Engineer: The target is the spore protease YyaC from Peptoclostridium.

Target sequence: MFGEKTQMVFRFAKSIKGAIDGKKRIVFACIGSDRSTGDSLGPLVGHMLSSRLRRYDEFEIVGTLKEPLHALNLDKFHQHYTASDCFVVAIDASLGRTDEVGRIVLRSGGLRPGAGVGKDIASVGNISIYGVVNVGSALGMENMVLQCTRLGLVYEMAEEITNIIATGIYISKSNNQAYLDMIETE

Starting binder: SMSKSEALKQLNQLLEELKAAKAAGRSIEEIDAILLRAFDVLVEYGDPNDDEPDGIYIEMLRIARQ

Structure prediction before any mutation:
């Protein structure tokens, strides 16, 4: 039995396989800002992916440290990308329970940006990856919690998400039968 | 970018580390960490026309899954 991260690599590869085989544009919507450590997960992933995926033509990275994708410009993203023939992977930070802090979760379907702060914003993505960066608050203190989140944790999580994505892309583009068999069974 | 000989060397070292970890009964999480390090080597080498390094990694996956 594989550990969680190796399982997630194969599940991610399986999730994008159809888009890869169909030669679709694949867009990474890396949601967040550099205004708090907890909300920087997406932009950090976007920064790292911009380097790791530079050589490919079918991948587009939206949301970086220099040019964040956040609530104020999300309408433009929806106008440009959800109306086109592309496959969207959304990445965002979340708040959760104490025992969930540090977890990376892959979901089918999109995510609502800023869900950790209680905002009702339209869903983004055909699939999504979120990282639980800190504990949620029942007292409406989500912005303070995000501001106080340890950057070292967020950076480590960004590296892990980036590695899962880069490896999943590598596997999904391979013609090796052993990988294909593992995509089908994992 | 990593050379082929460097990739094979690192992957063979990680394969031996994996065998030792399995023989010692180390946790699924510890085995997973070795596999993730090997993923990094594969992605860094990443020659689409050469899957020899993949053969080593696929053997690692088979051992880890047992």
């Amino acid at each position: 039995m594989f550990g969680e991260k190796t399982q997630m690599v194969f599940r991610f590869a399986k999730s994008i396989k159809g888009a890869i085989d169909g030669k679709k544009r694949i867009v990474f919507a890396c949601i967040g800002s550099d205004r708090s450590t907890g909300d920087s997960l997406g932009p950090l992933v976007g920064h790292m992916l911009s380097s790791r995926l530079r050589r490919y033509d079918e991948f587009e990275i939206v949301g970086t440290l220099k040019e964040p994708l956040h609530a104020l410009n999300l309408d433009k993203f929806h106008q440009h990308y959800t109306a086109s023939d592309c496959f969207v992977v959304a990445i965002d930070a979340s708040l959760g329970r104490t025992d969930e802090v540090g977890r990376i979760v892959l979901r089918s379907g999109g995510l609502r940006p800023g869900a950790g702060v209680g905002k009702d914003i339209a869903s983004v993505g055909n699939i999504s990856i979120y990282g639980v960066v800190n504990v949620g608050s029942a007292l409406g203190m989500e912005n303070m919690v995000l501001q106080c989140t340890r950057l070292g944790l967020v950076y480590e999580m960004a590296e892990e998400i980036t590695n899962i994505i880069a490896t999943g892309i590598y596997i999904s583009k391979s013609n090796n039968q052993a990988y294909l068999d593992m995509i089908e069974t994992e | 970018s990593m050379s082929k000989s460097e990739a094979l060397k690192q992957l063979n070292q990680l394969l031996e580390e994996l065998k030792a970890a399995k023989a010692a009964g180390r946790s699924i999480e510890e085995i997973d960490a070795i596999l993730l390090r090997a993923f990094d080597v594969l992605v860094e080498y990443g020659d689409p026309n050469d899957d020899e390094p993949d053969g080593i990694y696929i053997e690692m996956l088979r051992i880890a899954r047992q």

Analyst: All structures and binding outcomes here are computed predictions, not measurements.

Engineer: The first variant has D40E, R62Q and R65M. Binder D40 grazes target R52 and N163, and R62 grazes A178. R65 lies against F2, makes a backbone hydrogen bond with M1 and forms a salt bridge with E186. Is predicted binding better?

Analyst: No, far worse, so the starting design remains the template, our best so far. E40 only brushes N163, Q62 has no stable contact, and M65 keeps just F2. Losing the charge pair with E186 may contribute, though the mutations aren't separated.

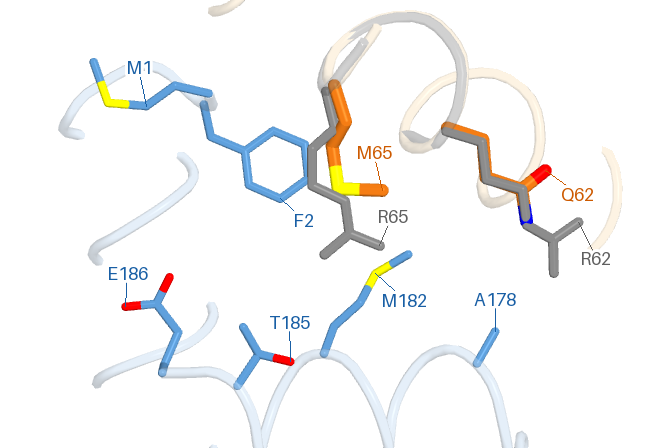
R65M and R62Q near target M1, F2, A178 and E186, with old side chains gray, new ones orange and target residues blue. In every panel, a dashed line is a polar contact in that particular model; the text follows the consensus of the predictions, so the two can differ.

Engineer: Next is D54N, in the binder's third helix. The aspartate rests against target Y170 and Y179 and hydrogen-bonds to both. Which is predicted to bind more tightly, variant or template?

Analyst: The variant, which becomes the template. N54 keeps both hydrogen bonds and the packing on Y179. A neutral amide probably costs less to shield from water between the tyrosines than a charged carboxylate.

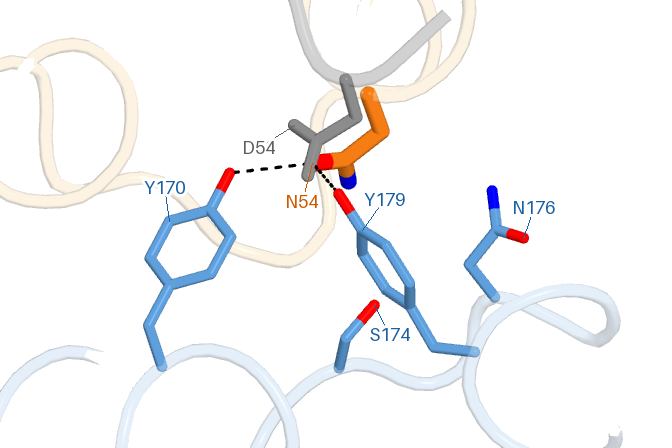
D54N with target Y170, S174, N176 and Y179.

Engineer: Now D32H, L35F and L36I, in the second helix. D32 sits against target G3 and hydrogen-bonds to the K5 and T6 backbone and the T6 side chain. L35 touches F2 and T6, and L36 touches K5. Is predicted binding up, down or flat?

Analyst: Sharply down. H32 merely rests on K5, F35 keeps only F2, and I36 just grazes N163. Binder D40 gains a salt bridge to R52, but F39 and V43 lose some packing. The missing hydrogen bonds at 32 are a plausible cause.

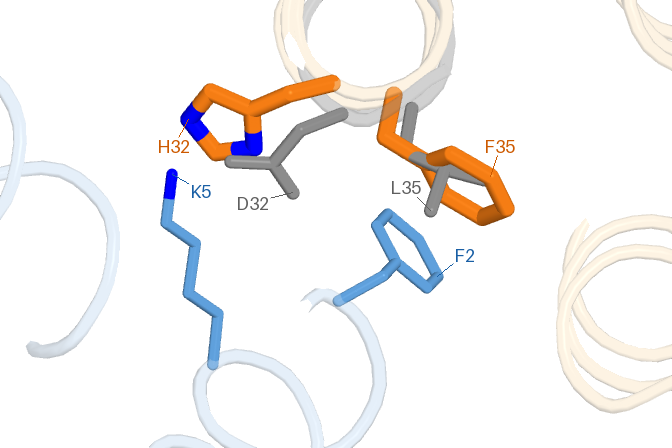
D32H and L35F near target F2 and K5, with the old binder laid onto the new pose.

Engineer: Does E30D improve predicted binding? Binder E30, in the second helix, has no lasting contact with the target.

Analyst: No, it's about the same, and the template stays. D30 makes no stable contact either, so shortening this acid probably matters little to the target.

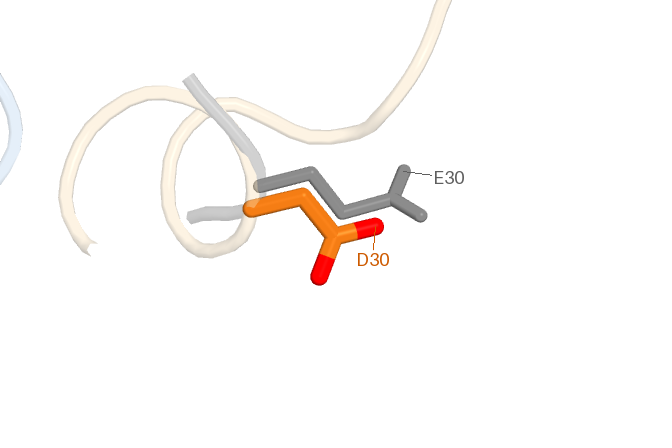
E30D, with no target residue close enough to be drawn.

Engineer: Take I28S, L42M and L61F. Binder I28 covers target F2 and G3, L42 leans on Y170, and L61 nestles against F2, F10 and M182. Does the prediction favor variant or template?

Analyst: The template; the variant is worse. M42 and F61 keep the same partners, but S28 loses its contacts and binder I58 slips off Y179. Serine may be too small and polar to cover F2, or the larger F61 may disturb its neighbors.

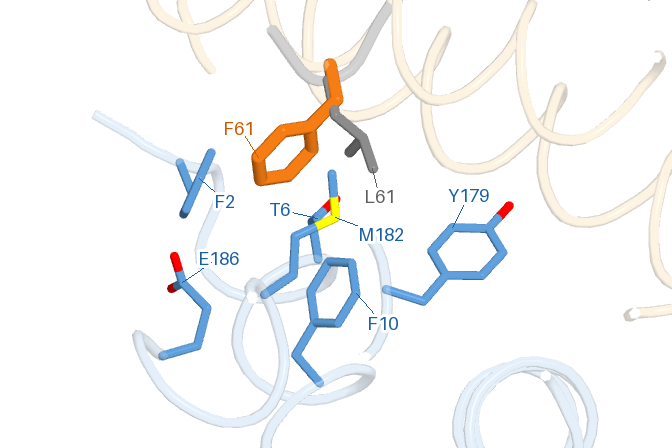
L61F among target F2, T6, F10, Y179, M182 and E186.

Engineer: Next come F39L, L42R and A64F. Binder F39 fits against target V9, F10, T167 and I171, L42 against Y170, and A64 against F2. Which way does predicted binding go?

Analyst: Far down. No reliable bound arrangement emerges, so there are no new contacts to read. Shrinking the aromatic side chain, putting charge in a hydrophobic patch and crowding F2 are all possible causes.

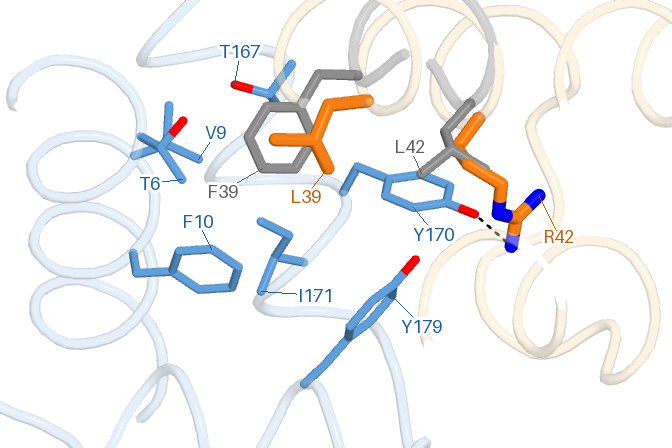
F39L and L42R with target V9, F10, T167, Y170 and I171.

Engineer: What about D32E, N49Q and N54D? Binder D32 hydrogen-bonds to target K5 and T6, loop residue N49 to the N175 backbone, and N54 to Y170 and Y179. Is predicted binding better?

Analyst: No, it's worse. E32 extends its backbone hydrogen bonds to G3 and E4, and Q49 bonds to N175 and the K173 backbone. D54 bonds to Y170 and S174, no longer Y179. Undoing the favorable D54N probably contributes, and E32 can't be judged separately.

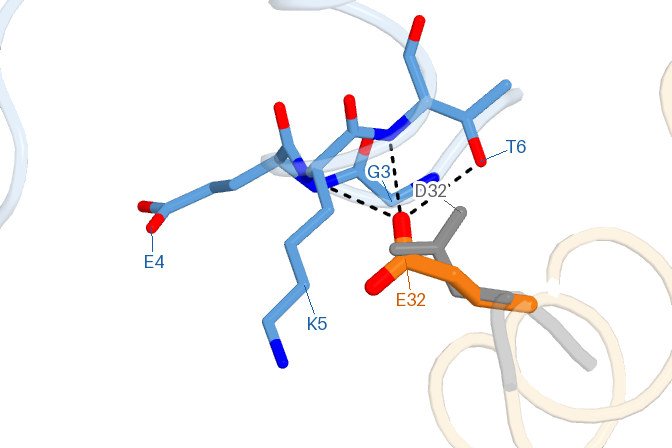
D32E beside target G3, E4, K5 and T6.

Engineer: Consider P48R, N49S and L61I. In the binder's loop, P48 lies against target Y170, K173 and S174, with a backbone hydrogen bond to S174, while N49 holds N175. L61 touches F2, F10 and M182. Which is expected to bind more tightly?

Analyst: The template, by a wide margin. I61 keeps its partners, but R48 puts positive charge near K173, and the loop loses its hydrogen bonds to Y170, S174 and N175. Repulsion and the loss of proline's rigidity may both unsettle it.

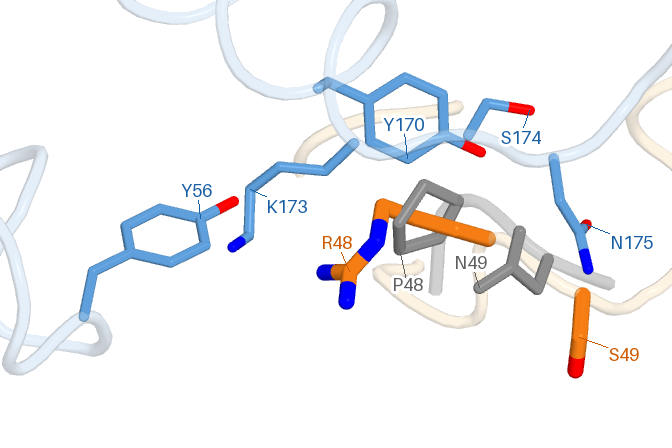
P48R and N49S near target Y170, K173, S174 and N175.

Engineer: Then L42Y, A64I and R65E. Binder L42 touches target Y170, while A64 and R65 both touch F2. Up, down or flat in the prediction?

Analyst: Steeply down, with no dependable placement of the binder. E65 could repel target E186, and the larger residues at 42 and 64 may not fit, but no contacts are available to confirm either idea.

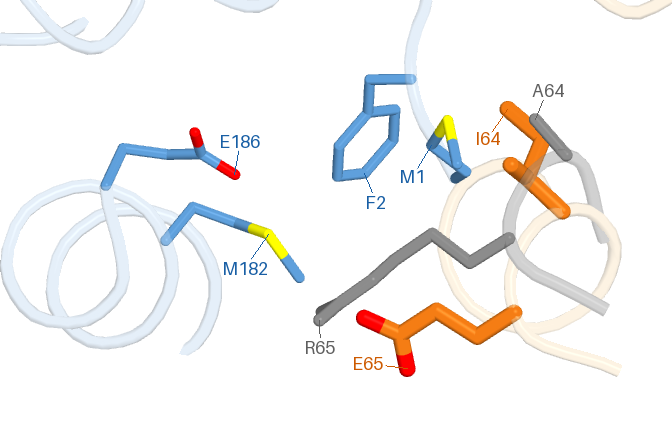
R65E and A64I near target M1, F2, M182 and E186.

Engineer: The next variant has I28N, D47F and D51H. Binder I28 covers target F2 and G3, D47 bonds through its backbone to Y170, and D51 hydrogen-bonds to N176. Does predicted binding improve?

Analyst: No, it worsens. F47 keeps the backbone bond, but H51 loses N176, and N28 only skims M1 and G3. As with serine, a polar residue at 28 gives up packing on F2, which may be part of the cost.

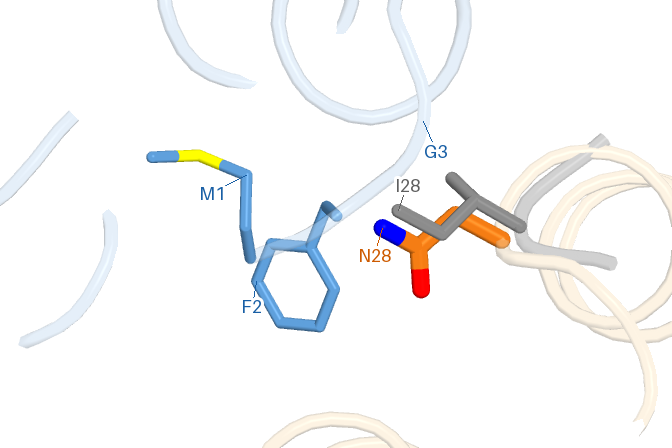
I28N beside target M1, F2 and G3.

Engineer: Compare L35M, L36D and N49G with the template. Binder L35 rests on target F2 and T6, L36 on K5, and N49 bonds to N175. Which has the stronger predicted binding?

Analyst: The template, by far. The variant has no trustworthy docking position. Aspartate might seem a match for K5, but leucine probably uses the lysine's hydrocarbon stem, which aspartate would cover poorly. Glycine could also loosen the loop.

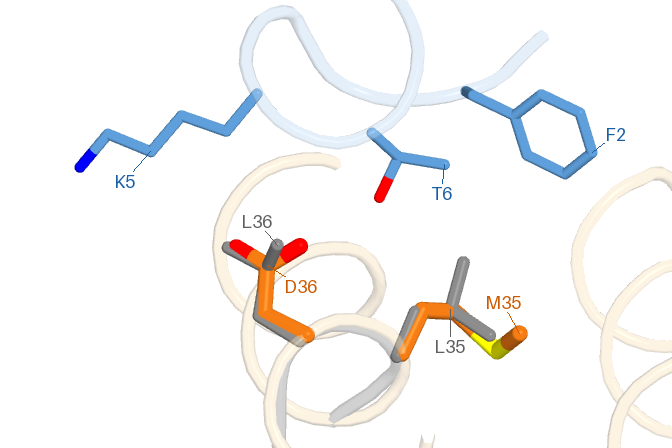
L36D and L35M near target F2, K5 and T6, with the variant laid onto the earlier design's pose.

Engineer: Now Q13A, D32E and A38G. Binder Q13, in the first helix, and A38, in the second, make no stable target contact. D32 touches target G3 and hydrogen-bonds to K5 and T6. Which way does predicted binding move?

Analyst: Up, and all three mutations enter the template. A13 and G38 still make no stable contact. E32 keeps the hydrogen bonds, adds one to the E4 backbone and packs against K5. Its longer reach may better cap the exposed backbone NH groups where that target helix begins. Still, E32 also appears in an earlier, worse variant, and nothing isolates it.

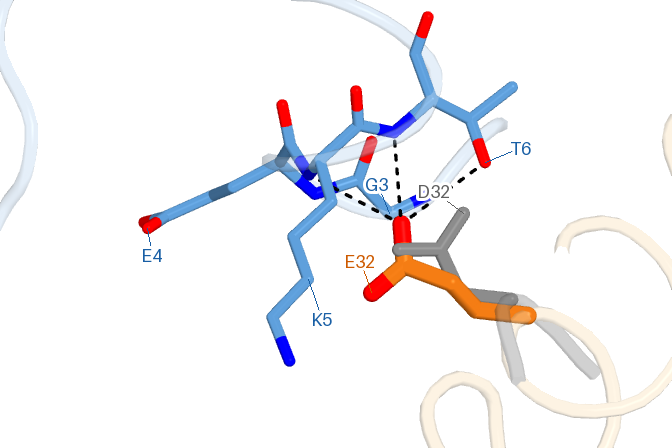
D32E with target G3, E4, K5 and T6.

Engineer: Next are E32Q, D40S and Y57M. Binder E32 hydrogen-bonds along target E4 to T6, D40 grazes N163, and Y57 grazes Y179. Is predicted binding better?

Analyst: Yes, and this becomes the template. Q32 keeps glutamate's contacts, so the charge seems dispensable. S40 has no stable contact and M57 still only grazes Y179. Binder V43 regains Y170, while F39 loses V9 and L61 loses Y179. These contacts don't clearly explain the gain.

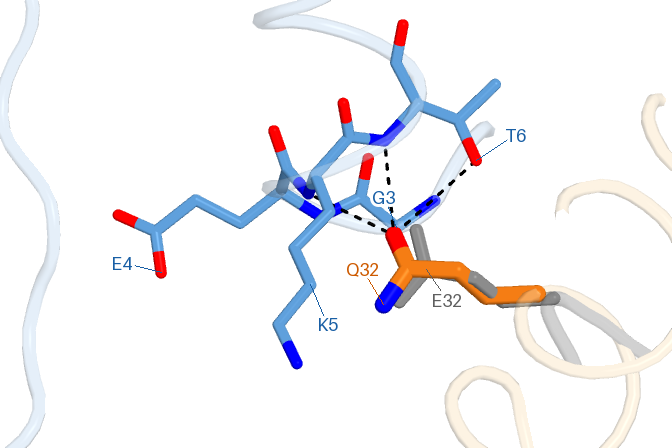
E32Q with target G3, E4, K5 and T6.

Engineer: Take L35R, L36K and D51E. Binder L35 lies against target F2 and L36 against K5, while D51 just brushes N176. Does variant or template bind more tightly in the prediction?

Analyst: The template, by a long way. The variant finds no convincing bound position. Replacing both leucines with positive residues near K5 probably trades hydrophobic packing for repulsion, though E51's share is unknown.

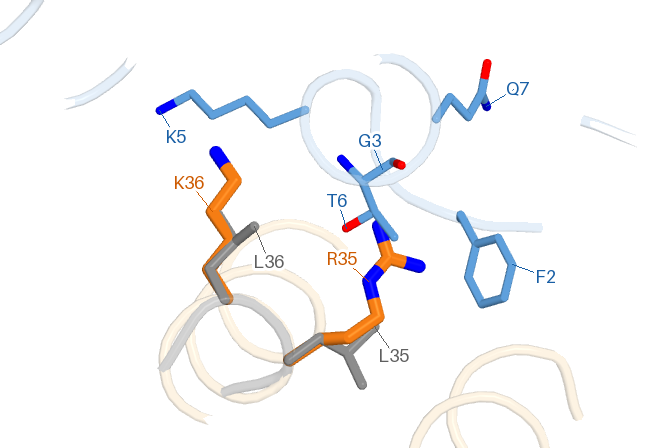
L36K and L35R near target F2, G3, K5, T6 and Q7, with the variant laid onto the earlier design's pose.

Engineer: What about L42Y alone? The binder's leucine leans on target Y170. Is predicted binding up, down or flat?

Analyst: Far down. Y42 reaches both Y170 and Y179, but binder N54 loses its hydrogen bond and packing with Y179. The bulky ring seems to displace a more useful interaction. This mutation could also account for much of the earlier drop with A64I and R65E.

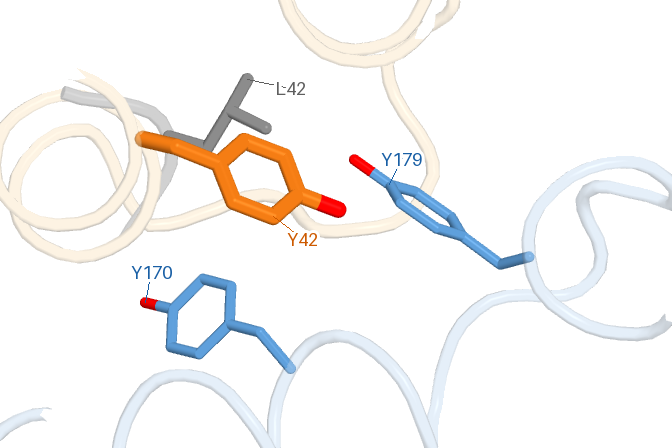
L42Y beside target Y170 and Y179.

Engineer: And L42T, replacing the same leucine against target Y170? Is predicted binding better?

Analyst: No, essentially unchanged, so the template keeps leucine. T42 still touches Y170, and binder F39 regains V9. The site appears to tolerate a smaller side chain much more readily than a large ring.

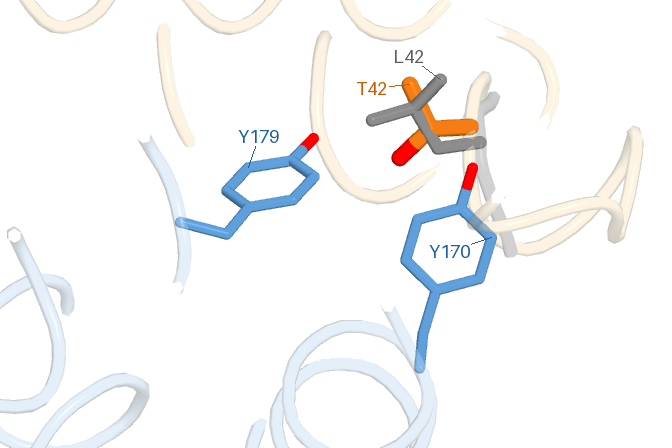
L42T beside target Y170 and Y179.

Engineer: Which design is best overall?

Analyst: The one carrying Q13A, D32Q, A38G, D40S, D54N and Y57M. Its predicted binding is far better than the starting design's, and its modelled interface is confident.

Final binder: SMSKSEALKQLNALLEELKAAKAAGRSIEEIQAILLRGFSVLVEYGDPNDDEPNGIMIEMLRIARQ

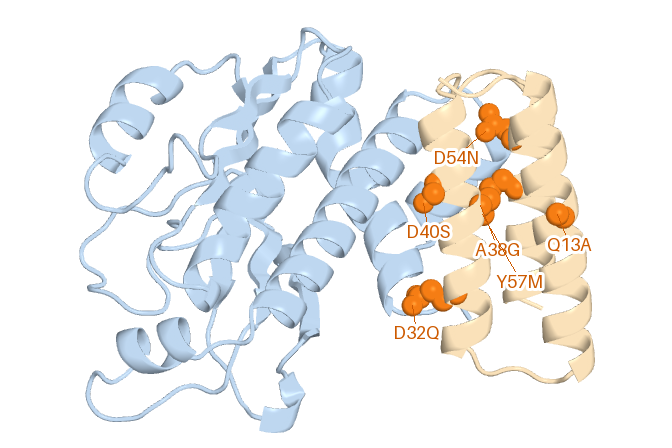
The whole final complex, with the target pale blue, the binder pale orange and side chains that differ from the start as orange spheres.

Engineer: What does this target want from a binder?

Analyst: The predictions favor hydrophobic packing flanked by hydrogen bonds. Binder L35 and L61 cover target F2, with L61 also reaching F10 and M182. L36 meets K5, F39 fits against F10, T167 and I171, V43 lies on A166, T167 and Y170, and I58 meets A178 and Y179. Position 42 suits a compact, uncharged residue against Y170, either leucine or threonine.

Among polar contacts, the clearest preference is neutral asparagine over aspartate at 54, between target Y170 and Y179. The best design also has glutamine at 32 bonding along E4 to T6, the D47, P48 and N49 loop holding Y170, S174 and N175, and R65 paired with E186.

The predictions argue most directly against tyrosine at 42. Less certainly, since those mutations come in groups, they disfavor charge at 35 or 36, polar residues at 28, histidine at 32, bulk at 64, and like charges facing target K173 or E186.